# A nanobody against a bacterial DUF5615 domain-containing protein

Target sequence: MLPLLIDENLNHQILRGLRLRLPALDYIVAQNATLRGAADETVLEWAAEHGRILVTHDVNTVPRHAYDRVRADQPMPGVVLVPGNLGVGLAISELATLIECSTTAECVNQVFYLPI

Starting nanobody: QVQLVETGGGLVQTGGSLRLSCKASGRYLGLVVFGWFRQAPGKERDFVAKIITIIDIKTYADSVKGRFTISRDNASNMVYLLMNNLKPEDTAVYYCAATRMFRPGGVSEEDYKYWGQGTQVTVSS

The two are predicted to dock like this:
Amino acid sequence: MLPLLIDENLNHQILRGLRLRLPALDYIVAQNATLRGAADETVLEWAAEHGRILVTHDVNTVPRHAYDRVRADQPMPGVVLVPGNLGVGLAISELATLIECSTTAECVNQVFYLPI
Amino acid sequence: QVQLVETGGGLVQTGGSLRLSCKASGRYLGLVVFGWFRQAPGKERDFVAKIITIIDIKTYADSVKGRFTISRDNASNMVYLLMNNLKPEDTAVYYCAATRMFRPGGVSEEDYKYWGQGTQVTVSS
Repeated sequence: MLPLLIDENLNHQILRGLRLRLPALDYIVAQNATLRGAADETVLEWAAEHGRILVTHDVNTVPRHAYDRVRADQPMPGVVLVPGNLGVGLAISELATLIECSTTAECVNQVFYLPI
Repeated sequence: QVQLVETGGGLVQTGGSLRLSCKASGRYLGLVVFGWFRQAPGKERDFVAKIITIIDIKTYADSVKGRFTISRDNASNMVYLLMNNLKPEDTAVYYCAATRMFRPGGVSEEDYKYWGQGTQVTVSS
């Protein structure tokens, strides 16, 4: 089960549906990790320190910050980009598939744009 | 399903220019890396250029730096390869390829899930 960090602004219906689909889901919500309102760089650093894959709607800024971390040889466990216009049901099924079919090693230094 | 279609290939003399185009159709939203590859007869397919569209980062093979330019048109979902100062060694079938994921350190050829059928570029002496 991939260890996730759920970005503050992820649609709560997506997380709720994912929890129902995957009862053993391993996740931390950024708000509960004292990351409320934190900059993308801070969120990515926290994710790296805790070995967690970031799931976010921020398709416009997070990818650049993830790129910069890898280019600077800083740890980047992975990022999953969920576009805001992706339907909730499809987002849930795509995330569940990624979580069930991928290893943490396969996600290191990768940015996934859903749907895959 | 995604379709990629290359156009713009042809015969050109040494020193000439061509612009290749790649049109994506079907479920092309979410394609975040486009690449150009080329394959000369009897050779393995070689990387030419790529663009990470969501962050507008362009990468070129050393053999084409300064001569080739990759670009995209967001409105028309077109990706272009402008090839200037062409040489006989640029003769190949050129393929457009795309994927929905990127590794910031690089995207290997195996990561490209969608490929066009290729367009022939022939550079004569």

The site comprised a target helix bearing Pro63, Arg64, Tyr67 and Val70, a strand from Gln110 to Tyr113, and nearby loops. The nanobody's CDR2 laid four isoleucines against the helix. In CDR3, Arg100 and Phe102 formed backbone hydrogen bonds with the strand while Pro104 met the helix, and in CDR1, Val32 touched target Tyr113.

Numbering is sequential along each chain and follows no antibody scheme. All structures and effects were computed, not measured by experiment.

## Ile57→Val + Met101→Arg

This variant gained predicted affinity and became the working design. Binder residue 57 still lay against target Tyr67, and residue 101 against target Phe112, a contact that arginine's long aliphatic stem can make much as methionine does. The unchanged partners did not explain the gain or show which mutation produced it.

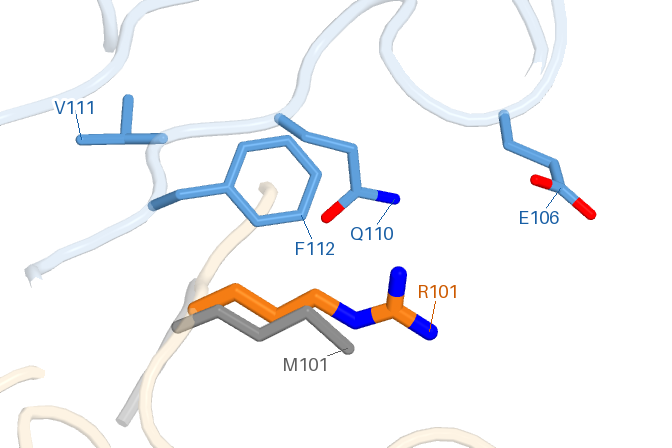
Met101→Arg, with the old side chain in gray, the new in orange, and target Glu106, Gln110, Val111 and Phe112 in blue. Each close-up shows one of several predicted models, with close polar atoms joined by dashes; some don't hold up in repeat predictions, and the text doesn't count them.

## Phe102→Tyr

Phe102→Tyr was flagged for a large loss of predicted affinity. The phenylalanine had nestled among target Pro63, Tyr67 and Val111, whereas the variant could not be placed reliably. An added hydroxyl was probably hard to accommodate in these largely nonpolar surroundings.

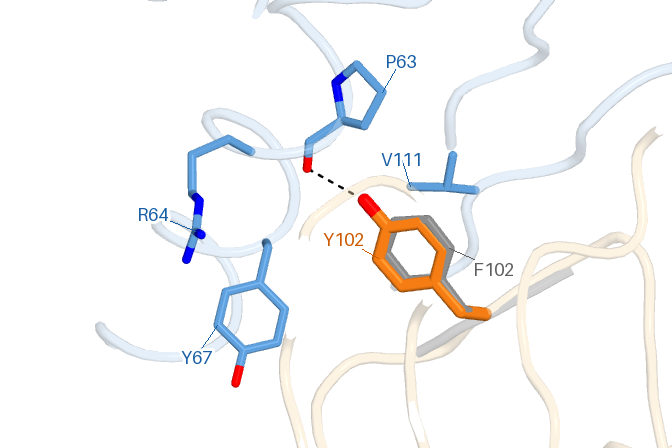
Phe102→Tyr among target Pro63, Arg64, Tyr67 and Val111.

## Val57→Met + Arg103→Gln

These mutations appeared to impair modelled binding. Binder Val57 had touched target Tyr67, and binder Arg103 had lain along target Gln110. No dependable binding geometry emerged, so the loss could not be assigned to either the longer CDR2 side chain or the missing CDR3 charge.

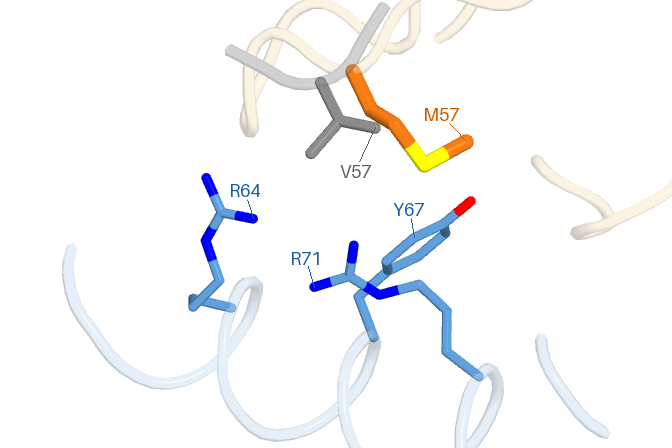
Val57→Met beside target Arg64, Tyr67 and Arg71.

## Pro104→Gly

The Pro104→Gly variant lost much predicted affinity. The proline had rested on target Tyr67, Val70 and Arg71, and without it the nanobody's placement was uncertain. Glycine removes a packing surface and loosens the backbone, either of which may have mattered.

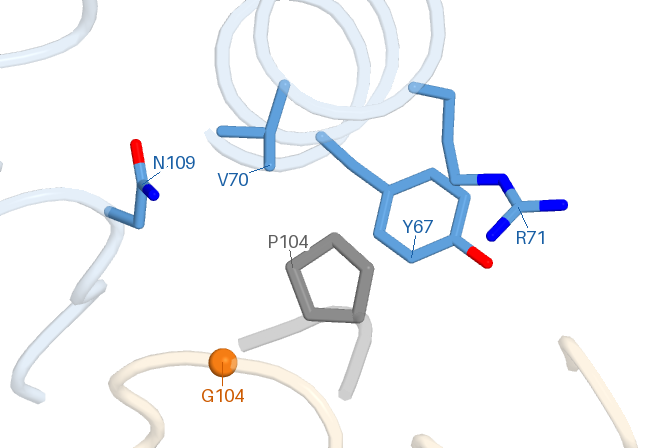
Pro104→Gly, overlaid on the earlier pose, with target Tyr67, Val70, Arg71 and Asn109.

## Gly30→Phe + Phe102→Tyr

The prediction for this pair pointed to a steep fall in affinity. Binder Gly30 had only grazed target Tyr113, and no reliable complex showed where a phenylalanine would go. Tyrosine at 102 had already been damaging alone, so the result said little about position 30.

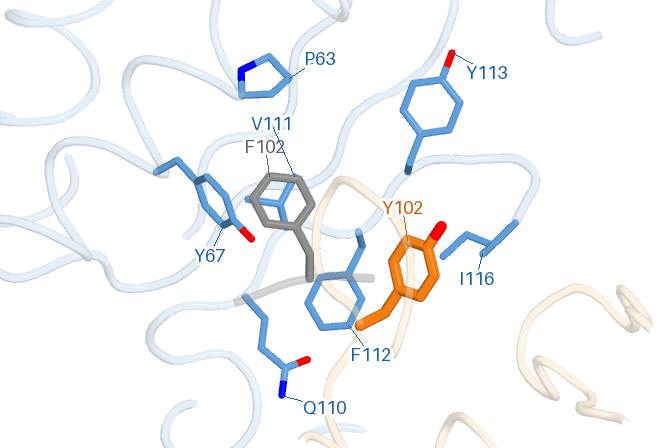
Phe102→Tyr with target Pro63, Tyr67, Gln110 to Tyr113, and Ile116.

## Phe102→Leu

Phe102→Leu appeared to weaken computed binding severely. Leucine kept the position hydrophobic, yet no convincing arrangement replaced the ring's contacts with target Pro63, Tyr67 and Val111. Together with the tyrosine result, this suggested a need for phenylalanine's particular size and flat, nonpolar shape.

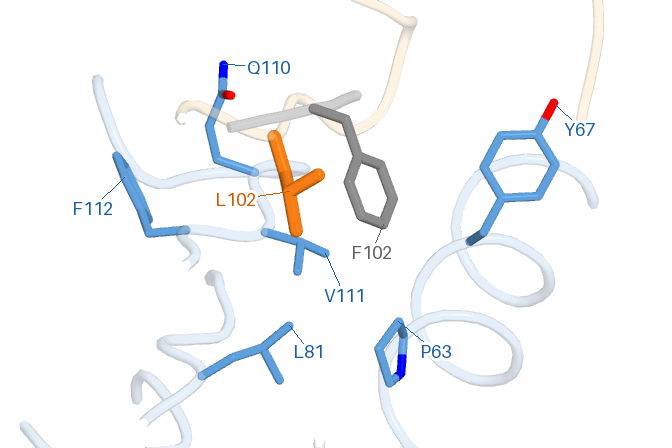
Phe102→Leu, overlaid on the earlier pose, near target Pro63, Tyr67, Leu81 and Val111.

## Pro104→Val

Pro104→Val raised predicted affinity and entered the working design. Valine preserved the contacts with target Tyr67, Val70 and Arg71 and added a backbone hydrogen bond to target Asn109. Unlike proline, it has an amide hydrogen to donate, which plausibly let CDR3 extend its backbone pairing while still covering the helix.

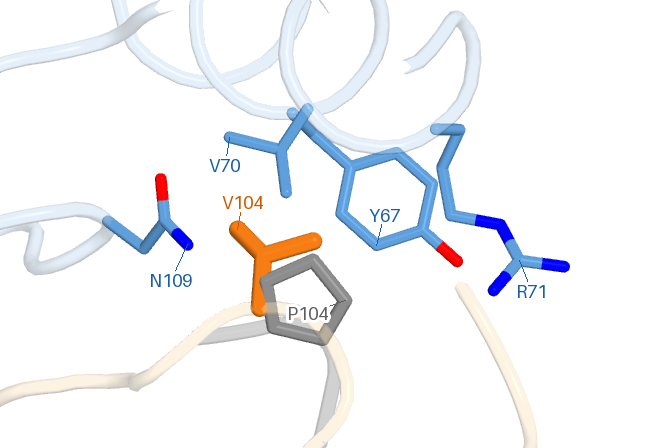
Pro104→Val with target Tyr67, Val70, Arg71 and Asn109.

## Arg101→Leu + Val104→Ile

This variant was flagged for lower predicted affinity. Binder residue 101 shifted from target Phe112 to Gln110, while the larger Ile104 reached target Ala66 and left Arg71. Binder Ile52 also lost target Tyr67, and binder Arg100 its backbone bond to target Tyr113. Either mutation might have unsettled the wider interface.

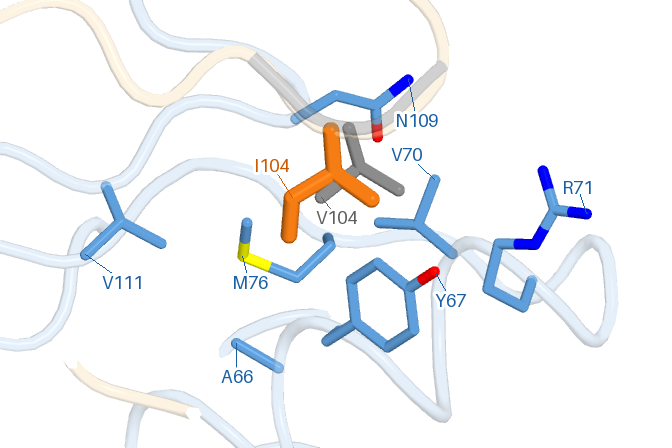
Val104→Ile among target Ala66, Tyr67, Val70, Arg71 and Asn109.

## Arg103→Thr

Arg103→Thr appeared to leave modelled binding about the same and was not kept. Threonine still touched target Gln110 and formed a hydrogen bond to the backbone of target Asn109, but binder Val104 lost its own bond to that residue. The two changes may have cancelled.

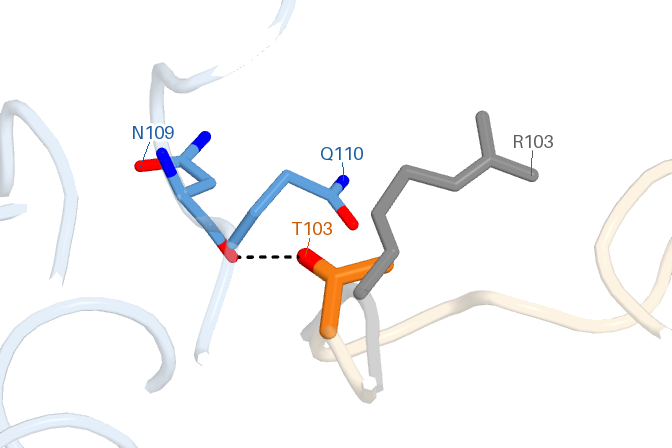
Arg103→Thr beside target Asn109 and Gln110.

## Gly30→Ser + Lys113→Leu

This variant roughly matched the working design in predicted affinity and was set aside. Binder Ser30 settled against target Tyr113, while binder residue 113 gave up a marginal contact with target Ile116. Binder Tyr28 gained target Leu90 and Pro115, and binder Arg100 bonded to that proline's backbone. These additional contacts brought no evident benefit.

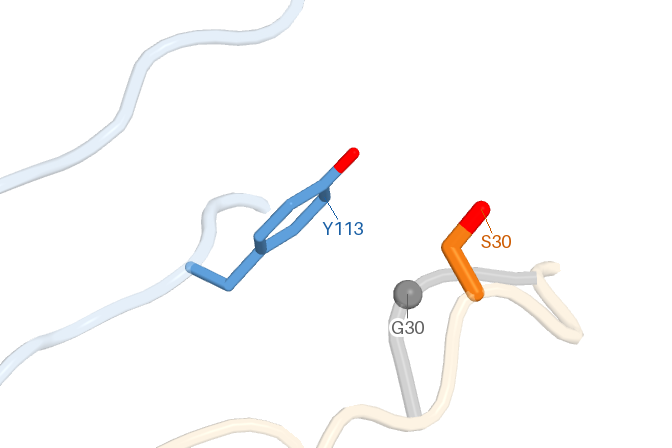
Gly30→Ser beside target Tyr113.

## Phe102→Tyr + Val104→Phe

A large affinity loss was predicted for this pair. The original residues had both gripped the target helix and bonded to the backbone at target Val111 and Asn109, but their replacements yielded no trustworthy complex. Phe104 may have been too bulky, although Tyr102 alone could account for the result.

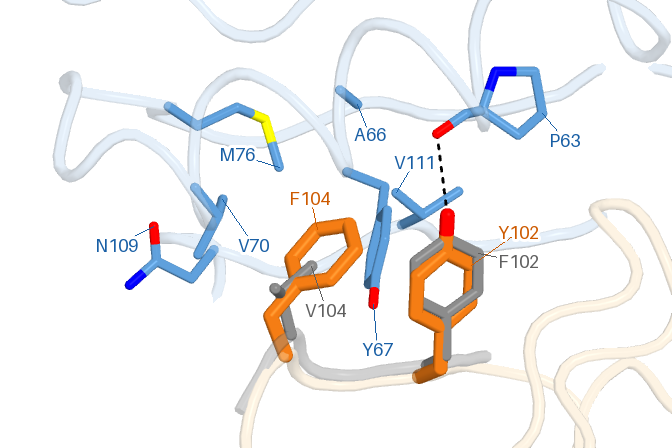
Phe102→Tyr + Val104→Phe among target Pro63, Tyr67, Val70, Asn109 and Val111.

## Val32→Leu

Val32→Leu appeared to improve computed binding and was carried forward. Leucine itself made no persistent contact where valine had touched target Tyr113. Instead, binder Leu31 took up that tyrosine and binder Tyr28 met target Leu86 and Pro115, although binder Phe102 lost target Pro63. The benefit was probably indirect, through a repositioning of CDR1.

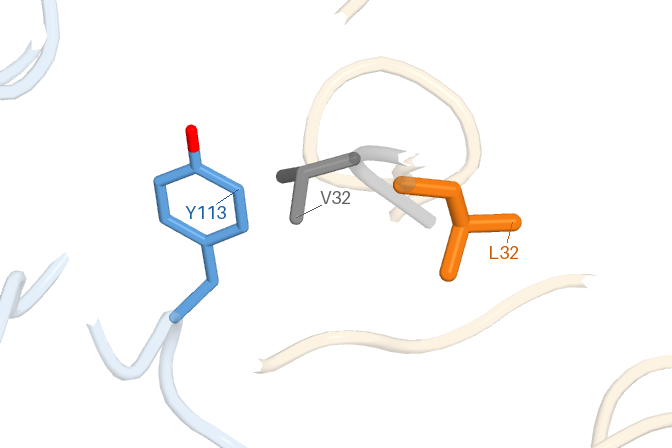
Val32→Leu near target Tyr113.

## Val104→Ala

Val104→Ala sharply lowered predicted affinity. Alanine still reached target Tyr67, Val70 and Arg71, but the backbone bond to target Asn109 disappeared. Binder Tyr28 and Leu31 lost their new contacts, while Leu32 and Phe102 gained others. Since alanine also has an amide hydrogen, valine's branched bulk may have helped hold the backbone in bonding position.

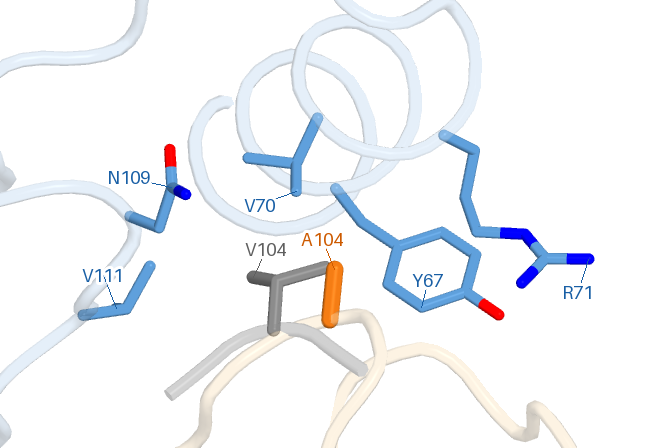
Val104→Ala with target Tyr67, Val70, Arg71, Asn109 and Val111.

## Leu29→Pro + Arg103→Asn

This pair was flagged for a gain in predicted affinity and joined the working design. Binder residue 29 had no lasting target contact before or after, and Asn103 merely brushed target Val108, Asn109 and Gln110, where arginine had leaned on Gln110.

Elsewhere, binder Arg101 gained a hydrogen bond to the backbone of target Glu106, binder Leu32 reached target Val111, and binder Tyr28 moved from target Leu86 to Leu90. Binder Leu31 and Phe102 lost packing against the strand. Altered loop conformations were a plausible cause, but neither mutation was tested alone.

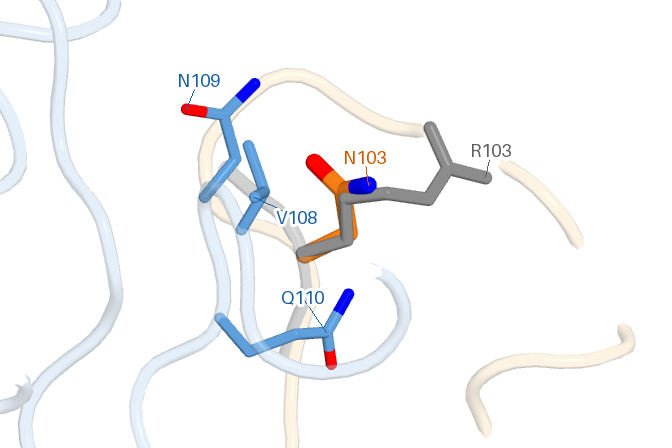
Arg103→Asn beside target Val108, Asn109 and Gln110.

## Arg101→Gln

Arg101→Gln appeared to impair modelled binding greatly. Glutamine retained arginine's hydrogen bond to target Gln110 and its contact with target Phe112, but not the bond to the backbone of target Glu106. Nearby packing shifted too, yet the simplest inference was that arginine's reach and charged tip mattered.

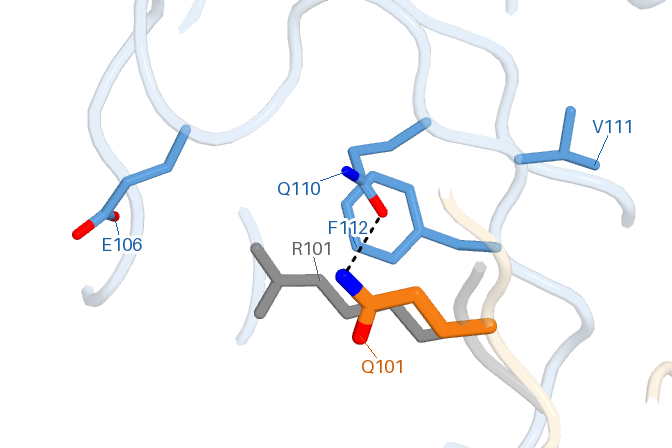
Arg101→Gln with target Glu106, Gln110, Val111 and Phe112.

## Tyr28→Pro + Gly105→Asp

This variant had far lower predicted affinity. Binder Pro28 abandoned the tyrosine's contacts with target Leu90 and Pro115. Binder Asp105 formed a hydrogen bond to target Asn109, where glycine had only skimmed target Val70. Among other shifts, binder Arg100 lost target Ile116 and binder Arg101 lost target Glu106. The new contacts apparently did not compensate, though each mutation's share remained unresolved.

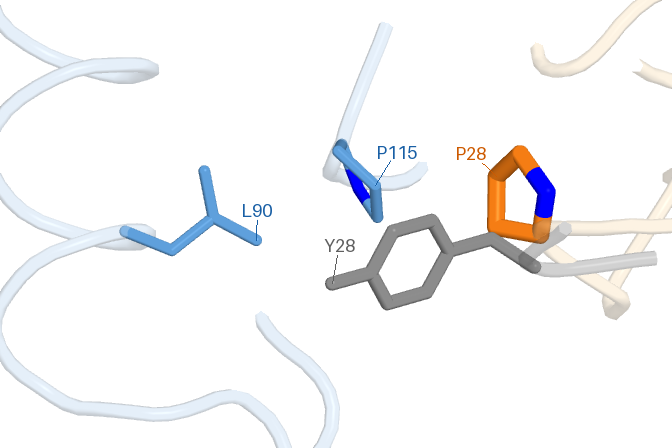
Tyr28→Pro beside target Leu90 and Pro115.

## Val104→Ile + Lys113→Asp

The calculation signalled a large loss of affinity for this pair. Binder Ile104 kept valine's contacts and added target Ala66, while binder residue 113 lost its faint contact with target Ile116. Binder Arg101 lost its hydrogen bonds to target Glu106 and Gln110, and binder Tyr28 left target Leu90. Extra bulk, the charge reversal or both could have been responsible.

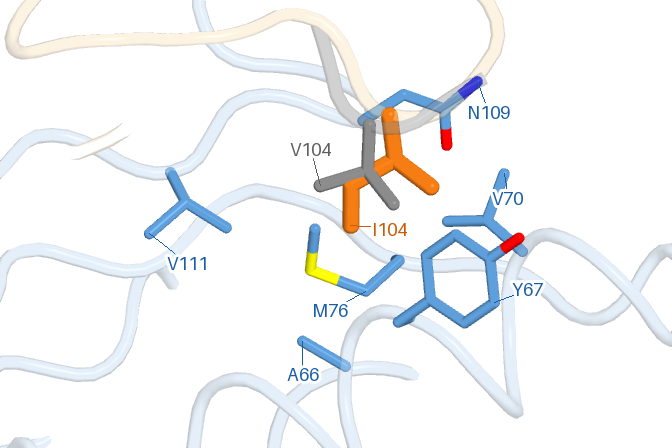
Val104→Ile among target Ala66, Tyr67, Val70, Asn109 and Val111.

## The resulting design and its site

The best design carried Leu29→Pro + Val32→Leu + Ile57→Val + Met101→Arg + Arg103→Asn + Pro104→Val. It was predicted to bind far better than the starting nanobody, with a confidently modelled interface.

Final sequence: QVQLVETGGGLVQTGGSLRLSCKASGRYPGLLVFGWFRQAPGKERDFVAKIITIIDVKTYADSVKGRFTISRDNASNMVYLLMNNLKPEDTAVYYCAATRRFNVGGVSEEDYKYWGQGTQVTVSS

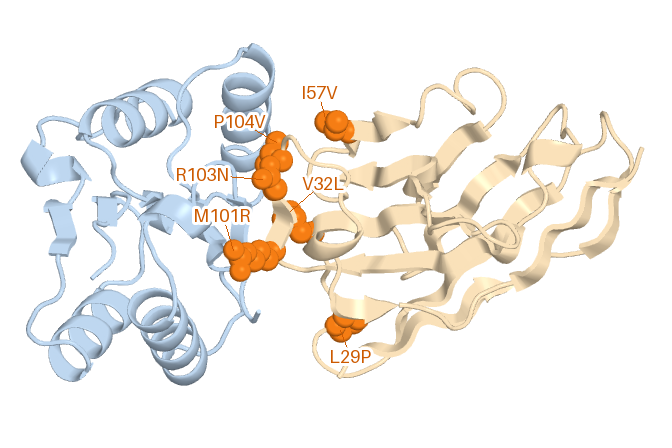
The final complex, with the target in pale blue, the binder in pale orange and the mutated side chains as orange spheres.

The predictions favored a binder that paired its CDR3 backbone with the target, joining binder positions 100, 102 and 104 to target Tyr113, Val111 and Asn109. Aliphatic side chains at binder positions 52, 54, 55 and 57 covered the helix around target Pro63 and Tyr67. In CDR1, Tyr28 and Leu32 supplied further packing against target Leu90, Pro115 and Val111.

Within CDR3, the favored side chains were a long, hydrogen-bonding arginine at 101, phenylalanine at 102 and a compact, branched valine at 104, while 103 accepted smaller polar residues. The predictions argued against glutamine at 101, tyrosine or leucine at 102, and glycine or alanine at 104. Larger residues at 104 and proline at 28 also fared poorly, although only ever tested alongside other mutations.